The target is a DUF7344 domain-containing protein from Halobacteria, and the sequence used here may represent a single domain of it.

Target sequence: MDLRRFLSSRIARKPPAIDLAPDDVYTVLSAERRRHVLLILDGNVAGKVPLRELARQVASRETDTERSAVSTDSIQPTYVSLYQSHLPVLDRHGAVEWDQELNLICEGNSVSGLANIIREIDDRTQHD

Its site is largely helical. One region presents the charged residues R52, E53, R56 and R67, while a helix running from T72 to Q84 offers polar and hydrophobic side chains, including Q76, Y79, V80 and Y83. A loop and strand contribute Q100 to N103.

The starting design is a 77-residue minibinder: MSPLERFEAKLQEIREQFPGLSPEQEERLKQYRRAFEFWLAEPDEDDDDDDDDAARLADKFVQNTIAEFRAEQAANR

In silico complex, binder last:
């Protein structure tokens, strides 16, 4: 973990910046799978996630199933939809950084702010 | 025939079904091939891939790609 990021989370508590126009924020946040991606990346200490693992964690959230118990039959449709639909949207708007040569999804500068919006909406609308 | 060679053949069938793909659409097909390669090469250590997993993934990619290209052709009319 970057020491600067660690210290920022403990010492300076400014609101996370979001470097997207409001209409792009609405687009990025409009799909549940994209919201799962942002939450997973925000919680990931390494800052990079292989796509197959990302698809497993998204499928885990969608089926309320422990990560290690998610079946390949659940992961495959998530993998396809992330690659063909959702990651292009997230990457095009700068919400994530998609290294397609390594098939790694990296948090972008706005992931923390977007994840904060998602959590704030959840807190204000319904507790689960 | 390897799973990757079968997938490449399916991608070529898509090219024949949709003549005149844009350079962007052609690049997406190349990217989908690489996504399939990554799946084959980097299985999660907690999973056992079986002989049919690759074929099922290939079919999902193909079906989604055809649906995408049909929608894109309709939007361009």

The binder meets this site with its second and third helices and the acidic loop between them. All structures and binding effects described here are computed, not measured. Each round makes substitutions in the best design so far, and they are carried forward only if the variant ranks better.

## Round 1: positions 42, 57 and 64

The binder receives E to D at position 42, L to A at position 57 and N to T at position 64, and ranks far worse. No reliable complex is predicted. Originally, E42 grazes the target's R52, L57 rests against its Q76, and N64 touches its V80 and hydrogen-bonds to its Q84. Shorter side chains may fall short of these partners, but no single substitution can be blamed.

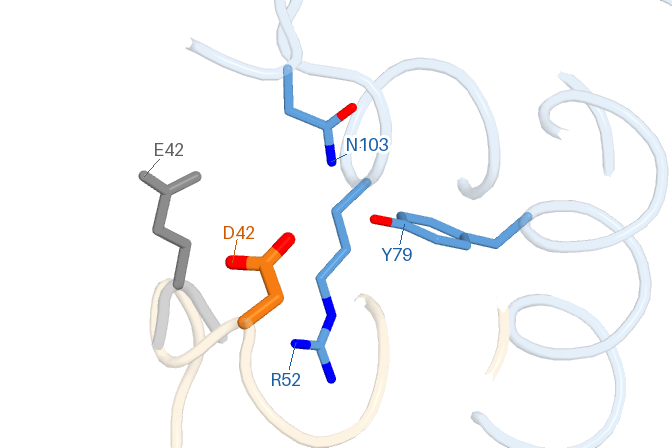
E to D at position 42, with the old side chain in gray, the new one in orange and target residues R52, Y79 and N103 in blue. Each close-up shows one of several predicted models, with close polar atoms joined by dashes; only those that persist from model to model count as bonds in the text.

## Round 2: positions 31, 32 and 57

Combining Q to S at position 31, Y to F at position 32 and L to K at position 57 is computed to be unfavorable. In the second helix, S31 and F32 let go of the target's Y83 and contact only its Q84, while K57 reaches its T72. The binder's R34 and F38 take up Y83, but D47 loses its salt bridge to the target's R52. The rearrangement apparently costs more than it recovers.

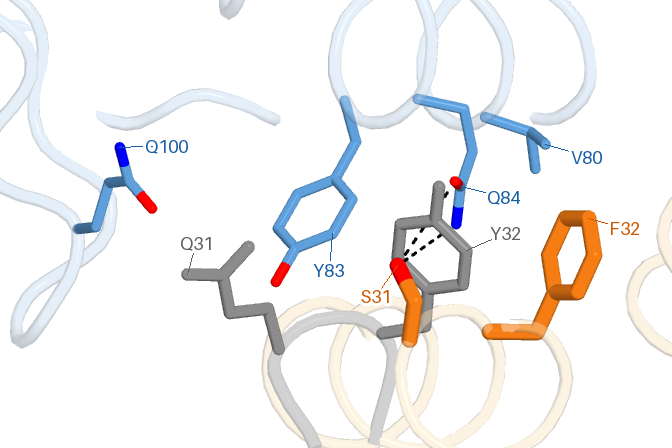
Y to F at position 32 and Q to S at position 31, with target residues V80, Y83 and Q84.

## Round 3: position 38

With F to I at position 38, the design ranks far worse. In the second helix, F38 lies against the target's E101, L102 and N103, whereas the variant has no dependable bound structure. A branched aliphatic side chain probably cannot cover this patch as a flat ring does.

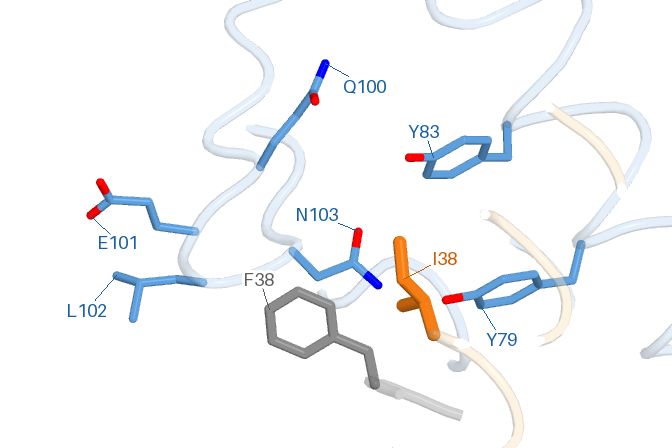
F to I at position 38, with target residues E101, L102 and N103.

## Round 4: positions 35, 38 and 49

A to I at position 35, F to Y at position 38 and D to Y at position 49 together prove strongly unfavorable in the computation. The bulkier I35 meets the target's Y79, Y83 and Q84 but lacks alanine's backbone hydrogen bond to Y79. Y38 leaves the target's E101 and L102 for Y83 and the Q100 backbone, and Y49 merely leans on R52 where aspartate formed a salt bridge. Added bulk may displace the second helix, since the binder's Q31 and Y32 also lose contacts with Y83.

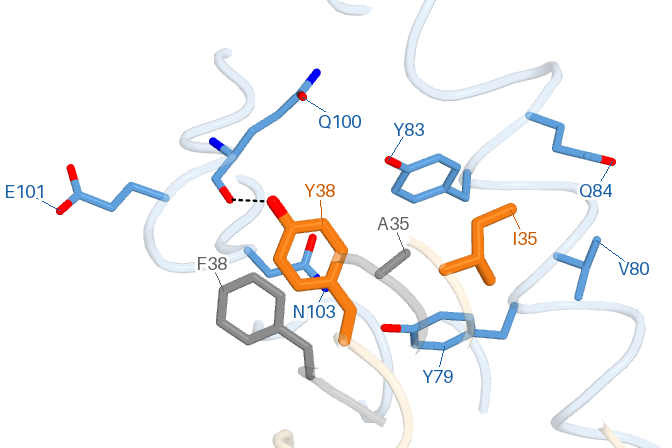
F to Y at position 38 and A to I at position 35, with target residues Y79, Y83, E101 and N103.

## Round 5: position 65

The substitution T to L at position 65 ranks worse. From the third helix, T65 hydrogen-bonds to the target's Q84. Leucine has no hydroxyl and finds no lasting partner, and the binder's F61 and Y32 lose contact with Q84 and Y83, respectively. The small polar side chain seems to steady this end of the interface.

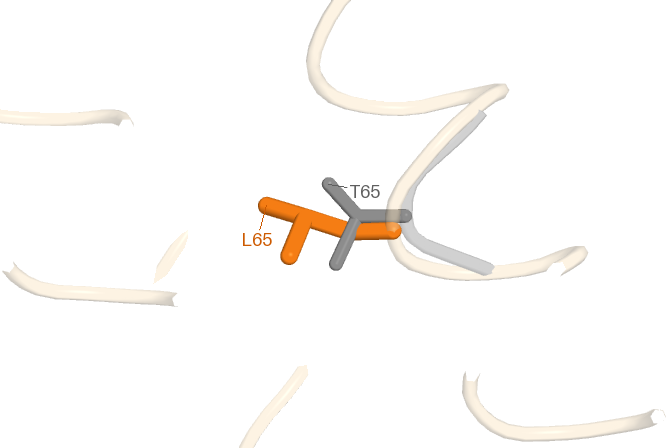
T to L at position 65, with the old binder laid onto the new pose and no target residue near enough to draw.

## Round 6: position 44

Changing D to Q at position 44 leaves the ranking essentially unchanged, so aspartate stays. This loop residue trades a salt bridge with the target's R56 for contact with its R52, and the binder's D47 loses its bridge to R52. With so many acidic neighbors, one charge may be dispensable.

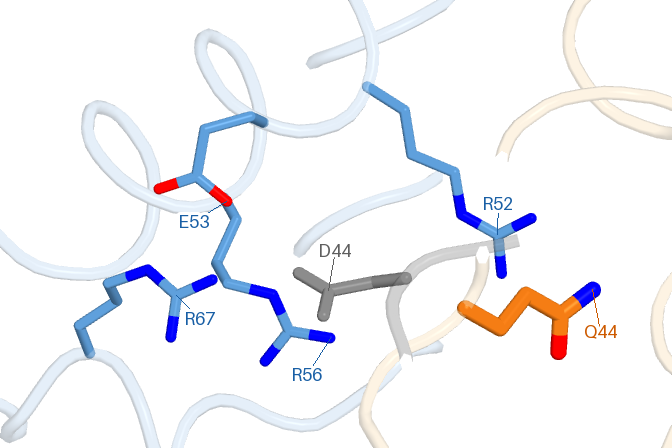
D to Q at position 44, with target residues R52, E53, R56 and R67.

## Round 7: positions 32, 38 and 57

A variant carrying Y to F at position 32, F to M at position 38 and L to D at position 57 ranks far worse. Its placement on the target is uncertain. It gives up the ring that covered the target's E101 to N103 and puts a charge where leucine touched Q76. Either could matter, and F32 still allowed a defined complex in round 2.

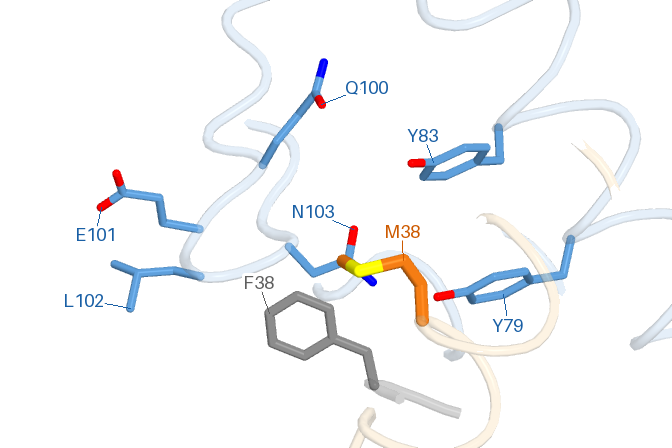
F to M at position 38, with target residues E101, L102 and N103.

## Round 8: position 32

On its own, Y to T at position 32 is computed to be unfavorable. Tyrosine lies against the target's Y83 and Q84, while threonine only hydrogen-bonds to Q84. The binder's K60 and T65 also lose hydrogen bonds to Q76 and Q84, respectively. One new polar contact appears to be poor compensation for the ring's broad surface.

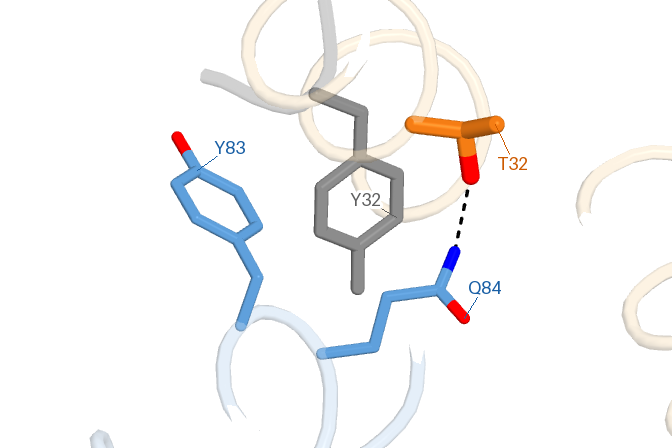
Y to T at position 32, with target residues Y83 and Q84.

## Round 9: positions 47, 49 and 56

The design ranks worse after D to Q at position 47, D to Y at position 49 and R to M at position 56. The loop aspartates had paired with the target's R52 and R56, and the binder's own R56 with the target's D73. Now Q47 has no persistent partner, Y49 rests against R52, and M56 only skims D73 and Q76. Removing these complementary charges together is the likely cost.

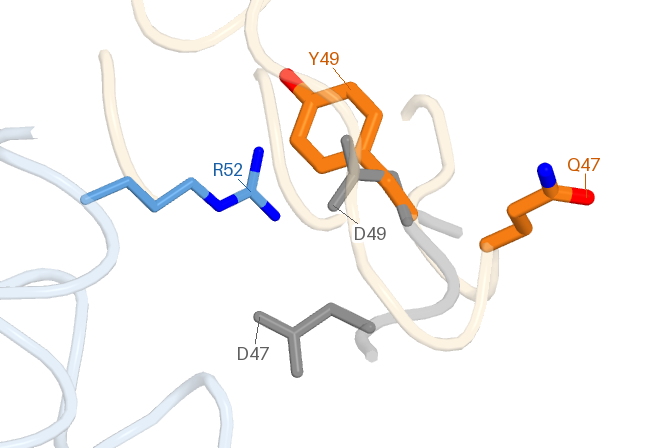
D to Q at position 47 and D to Y at position 49, with target residue R52 and the old binder laid onto the new pose.

## Round 10: position 35

With A to G at position 35, the design ranks better and becomes the best design so far. Alanine touched the target's Y83 and made a backbone hydrogen bond to its Y79; the glycine backbone bonds to both. Glycine usually destabilizes a helix, but removing the methyl group plausibly lets these tyrosines approach more closely. That would also fit the result with bulky I35 in round 4.

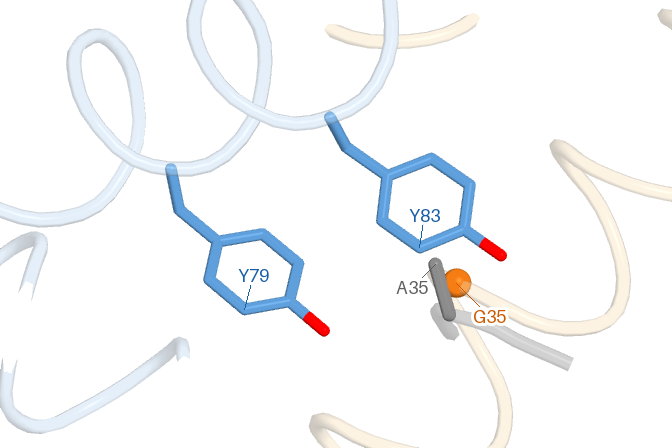
A to G at position 35, with target residues Y79 and Y83.

## Round 11: positions 31, 32 and 64

Introducing Q to L at position 31, Y to L at position 32 and N to I at position 64 is computed to be strongly unfavorable. L31 keeps the backbone hydrogen bond to the target's Y83, but L32 loses that ring and hardly reaches Q84. I64 still touches the target's V80 but cannot hydrogen-bond to Q84. Aliphatic side chains alone seem ill suited to this aromatic and polar patch.

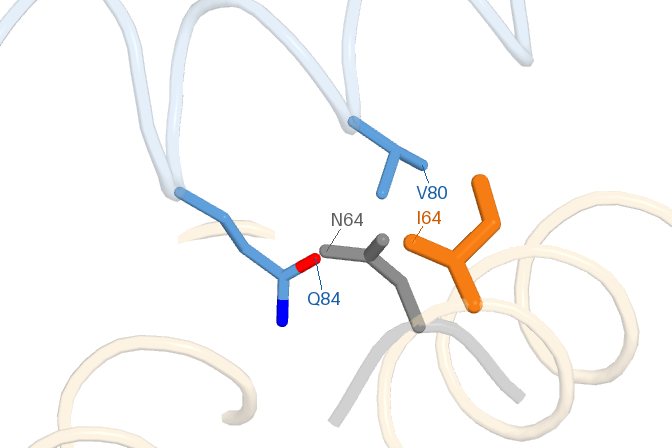
N to I at position 64, with target residues V80 and Q84.

## Round 12: position 43

Substituting P to A at position 43 is computed to be favorable, and alanine is carried forward with G35. Both proline and alanine only brush the target's R52, so direct contact does not explain the gain. Elsewhere in the binder, W39 gains a backbone hydrogen bond to the target's Y79, D47 settles against R52, and D44 replaces E45 in a salt bridge with R67. Releasing proline's backbone constraint may let the loop fit better.

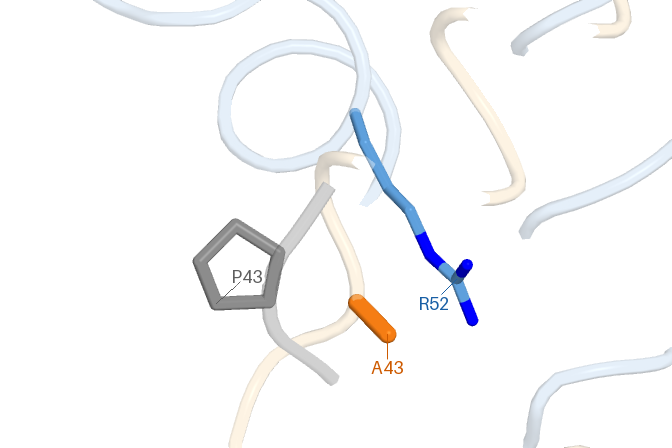
P to A at position 43, with target residue R52.

## Round 13: positions 32, 48 and 53

Y to E at position 32, D to H at position 48 and D to N at position 53 give a design that ranks far worse. The prediction finds no trustworthy binding arrangement. D48 had only grazed the target's T72, and D53 sat near the like-charged D73. Losing the ring against the target's Y83 and Q84 is a plausible cause, given round 8, though it is not isolated here.

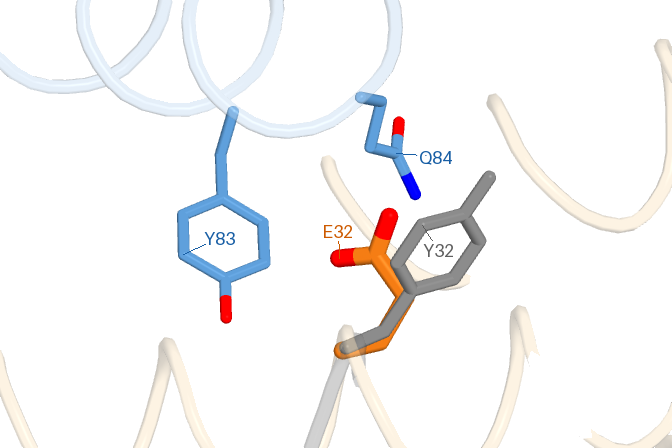
Y to E at position 32, with target residues Y83 and Q84 and the variant laid onto the earlier design's pose.

## Round 14: positions 31, 53 and 60

Together, Q to S at position 31, D to N at position 53 and K to L at position 60 rank better, and all are kept. S31 adds a side-chain hydrogen bond to the target's Y83. N53 preserves contacts with T72 and Q76 without placing a negative charge beside the target's D73. L60 gives up lysine's hydrogen bond to Q76 but still lies against Q76 and P77. Credit cannot be divided, and S31 and N53 each appeared earlier in a combination that ranked worse.

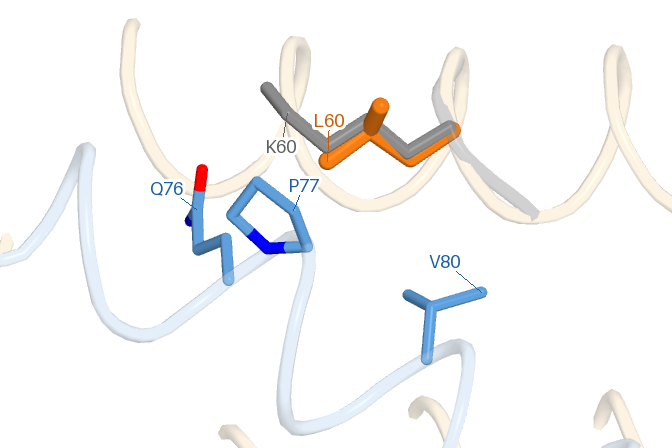
K to L at position 60, with target residues Q76, P77 and V80.

## Round 15: position 61

The ranking hardly moves with F to L at position 61, and phenylalanine is retained. From the third helix, its ring spans the target's Y79, V80, Y83 and Q84. Leucine loses the tyrosines but keeps V80 and Q84, adding a backbone hydrogen bond to the latter. An aromatic ring therefore seems optional here.

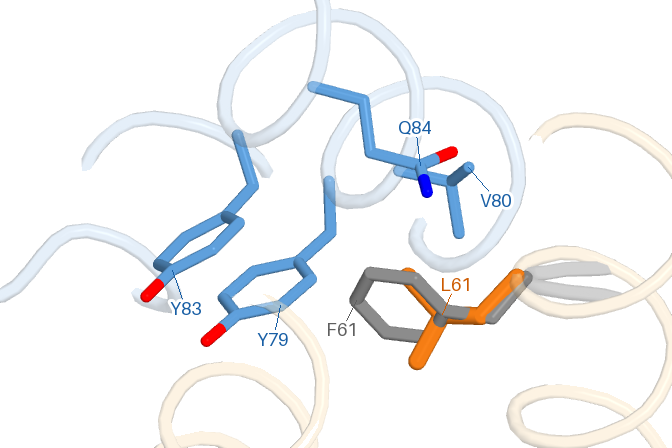
F to L at position 61, with target residues Y79, V80, Y83 and Q84.

## Round 16: position 61

The substitution F to P at position 61 ranks far worse. Like leucine, proline touches the target's V80 and makes a backbone hydrogen bond to Q84, but the binder also loses the side-chain bond from S31 to Y83 and the contact between L60 and Q76. Since leucine is tolerated, distortion of the helix by proline is a likelier cause than loss of the aromatic ring.

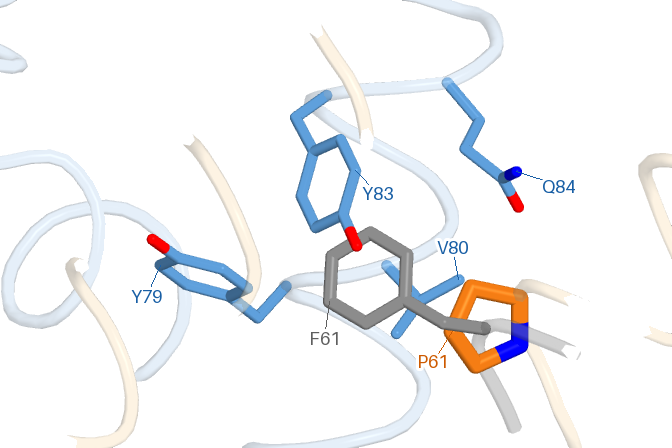
F to P at position 61, with target residues Y79, V80, Y83 and Q84.

## Round 17: position 46

D to E at position 46 is computed to be about neutral and is not adopted. The loop aspartate forms a salt bridge with the target's R67, whereas glutamate makes no stable contact. This bridge appears to contribute little, perhaps because the binder's D44 also pairs with R67.

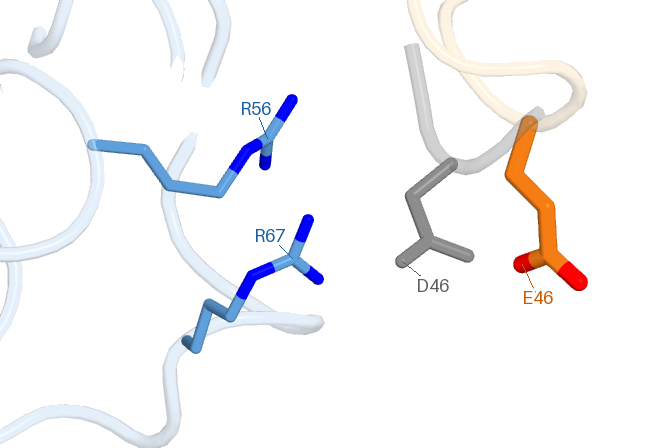
D to E at position 46, with target residues R56 and R67.

## What the predictions favor

The best design overall comes from round 14 and carries S31, G35, A43, N53 and L60. It ranks far better than the starting design, and its interface is predicted with confidence.

Final sequence: MSPLERFEAKLQEIREQFPGLSPEQEERLKSYRRGFEFWLAEADEDDDDDDDNAARLADLFVQNTIAEFRAEQAANR

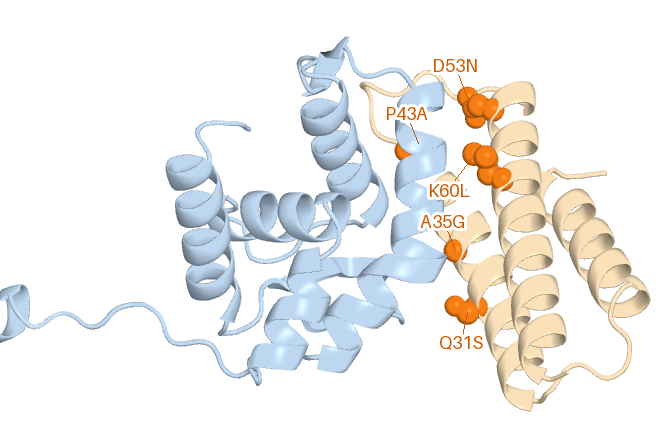
The final complex, with the target in pale blue, the binder in pale orange and side chains that differ from the start as orange spheres.

The predictions favor a binder helix with large aromatic side chains around a very small residue. On the binder, Y32 covers the target's Y83 and Q84, F38 covers its E101 to N103, and G35 leaves room for its Y79 and Y83. The binder's W39 spans the target's R52, T72, I75, Q76 and Y79, although its importance is never tested by substitution.

In the third helix, position 61 accepts phenylalanine or leucine against the target's V80, while T65, and probably N64, suit Q84 as hydrogen-bonding partners. The binder's S31, N53 and L60 are favored as a set. The loop does best with alanine in place of proline at position 43 and with acidic residues facing the target's arginines, though positions 44 and 46 each tolerate a change.

The results argue against replacing the rings at binder positions 32 and 38 with nonaromatic side chains, adding bulk at 35, or placing proline at 61 or leucine at 65. They also argue against removing the charges at 47, 49 and 56 together.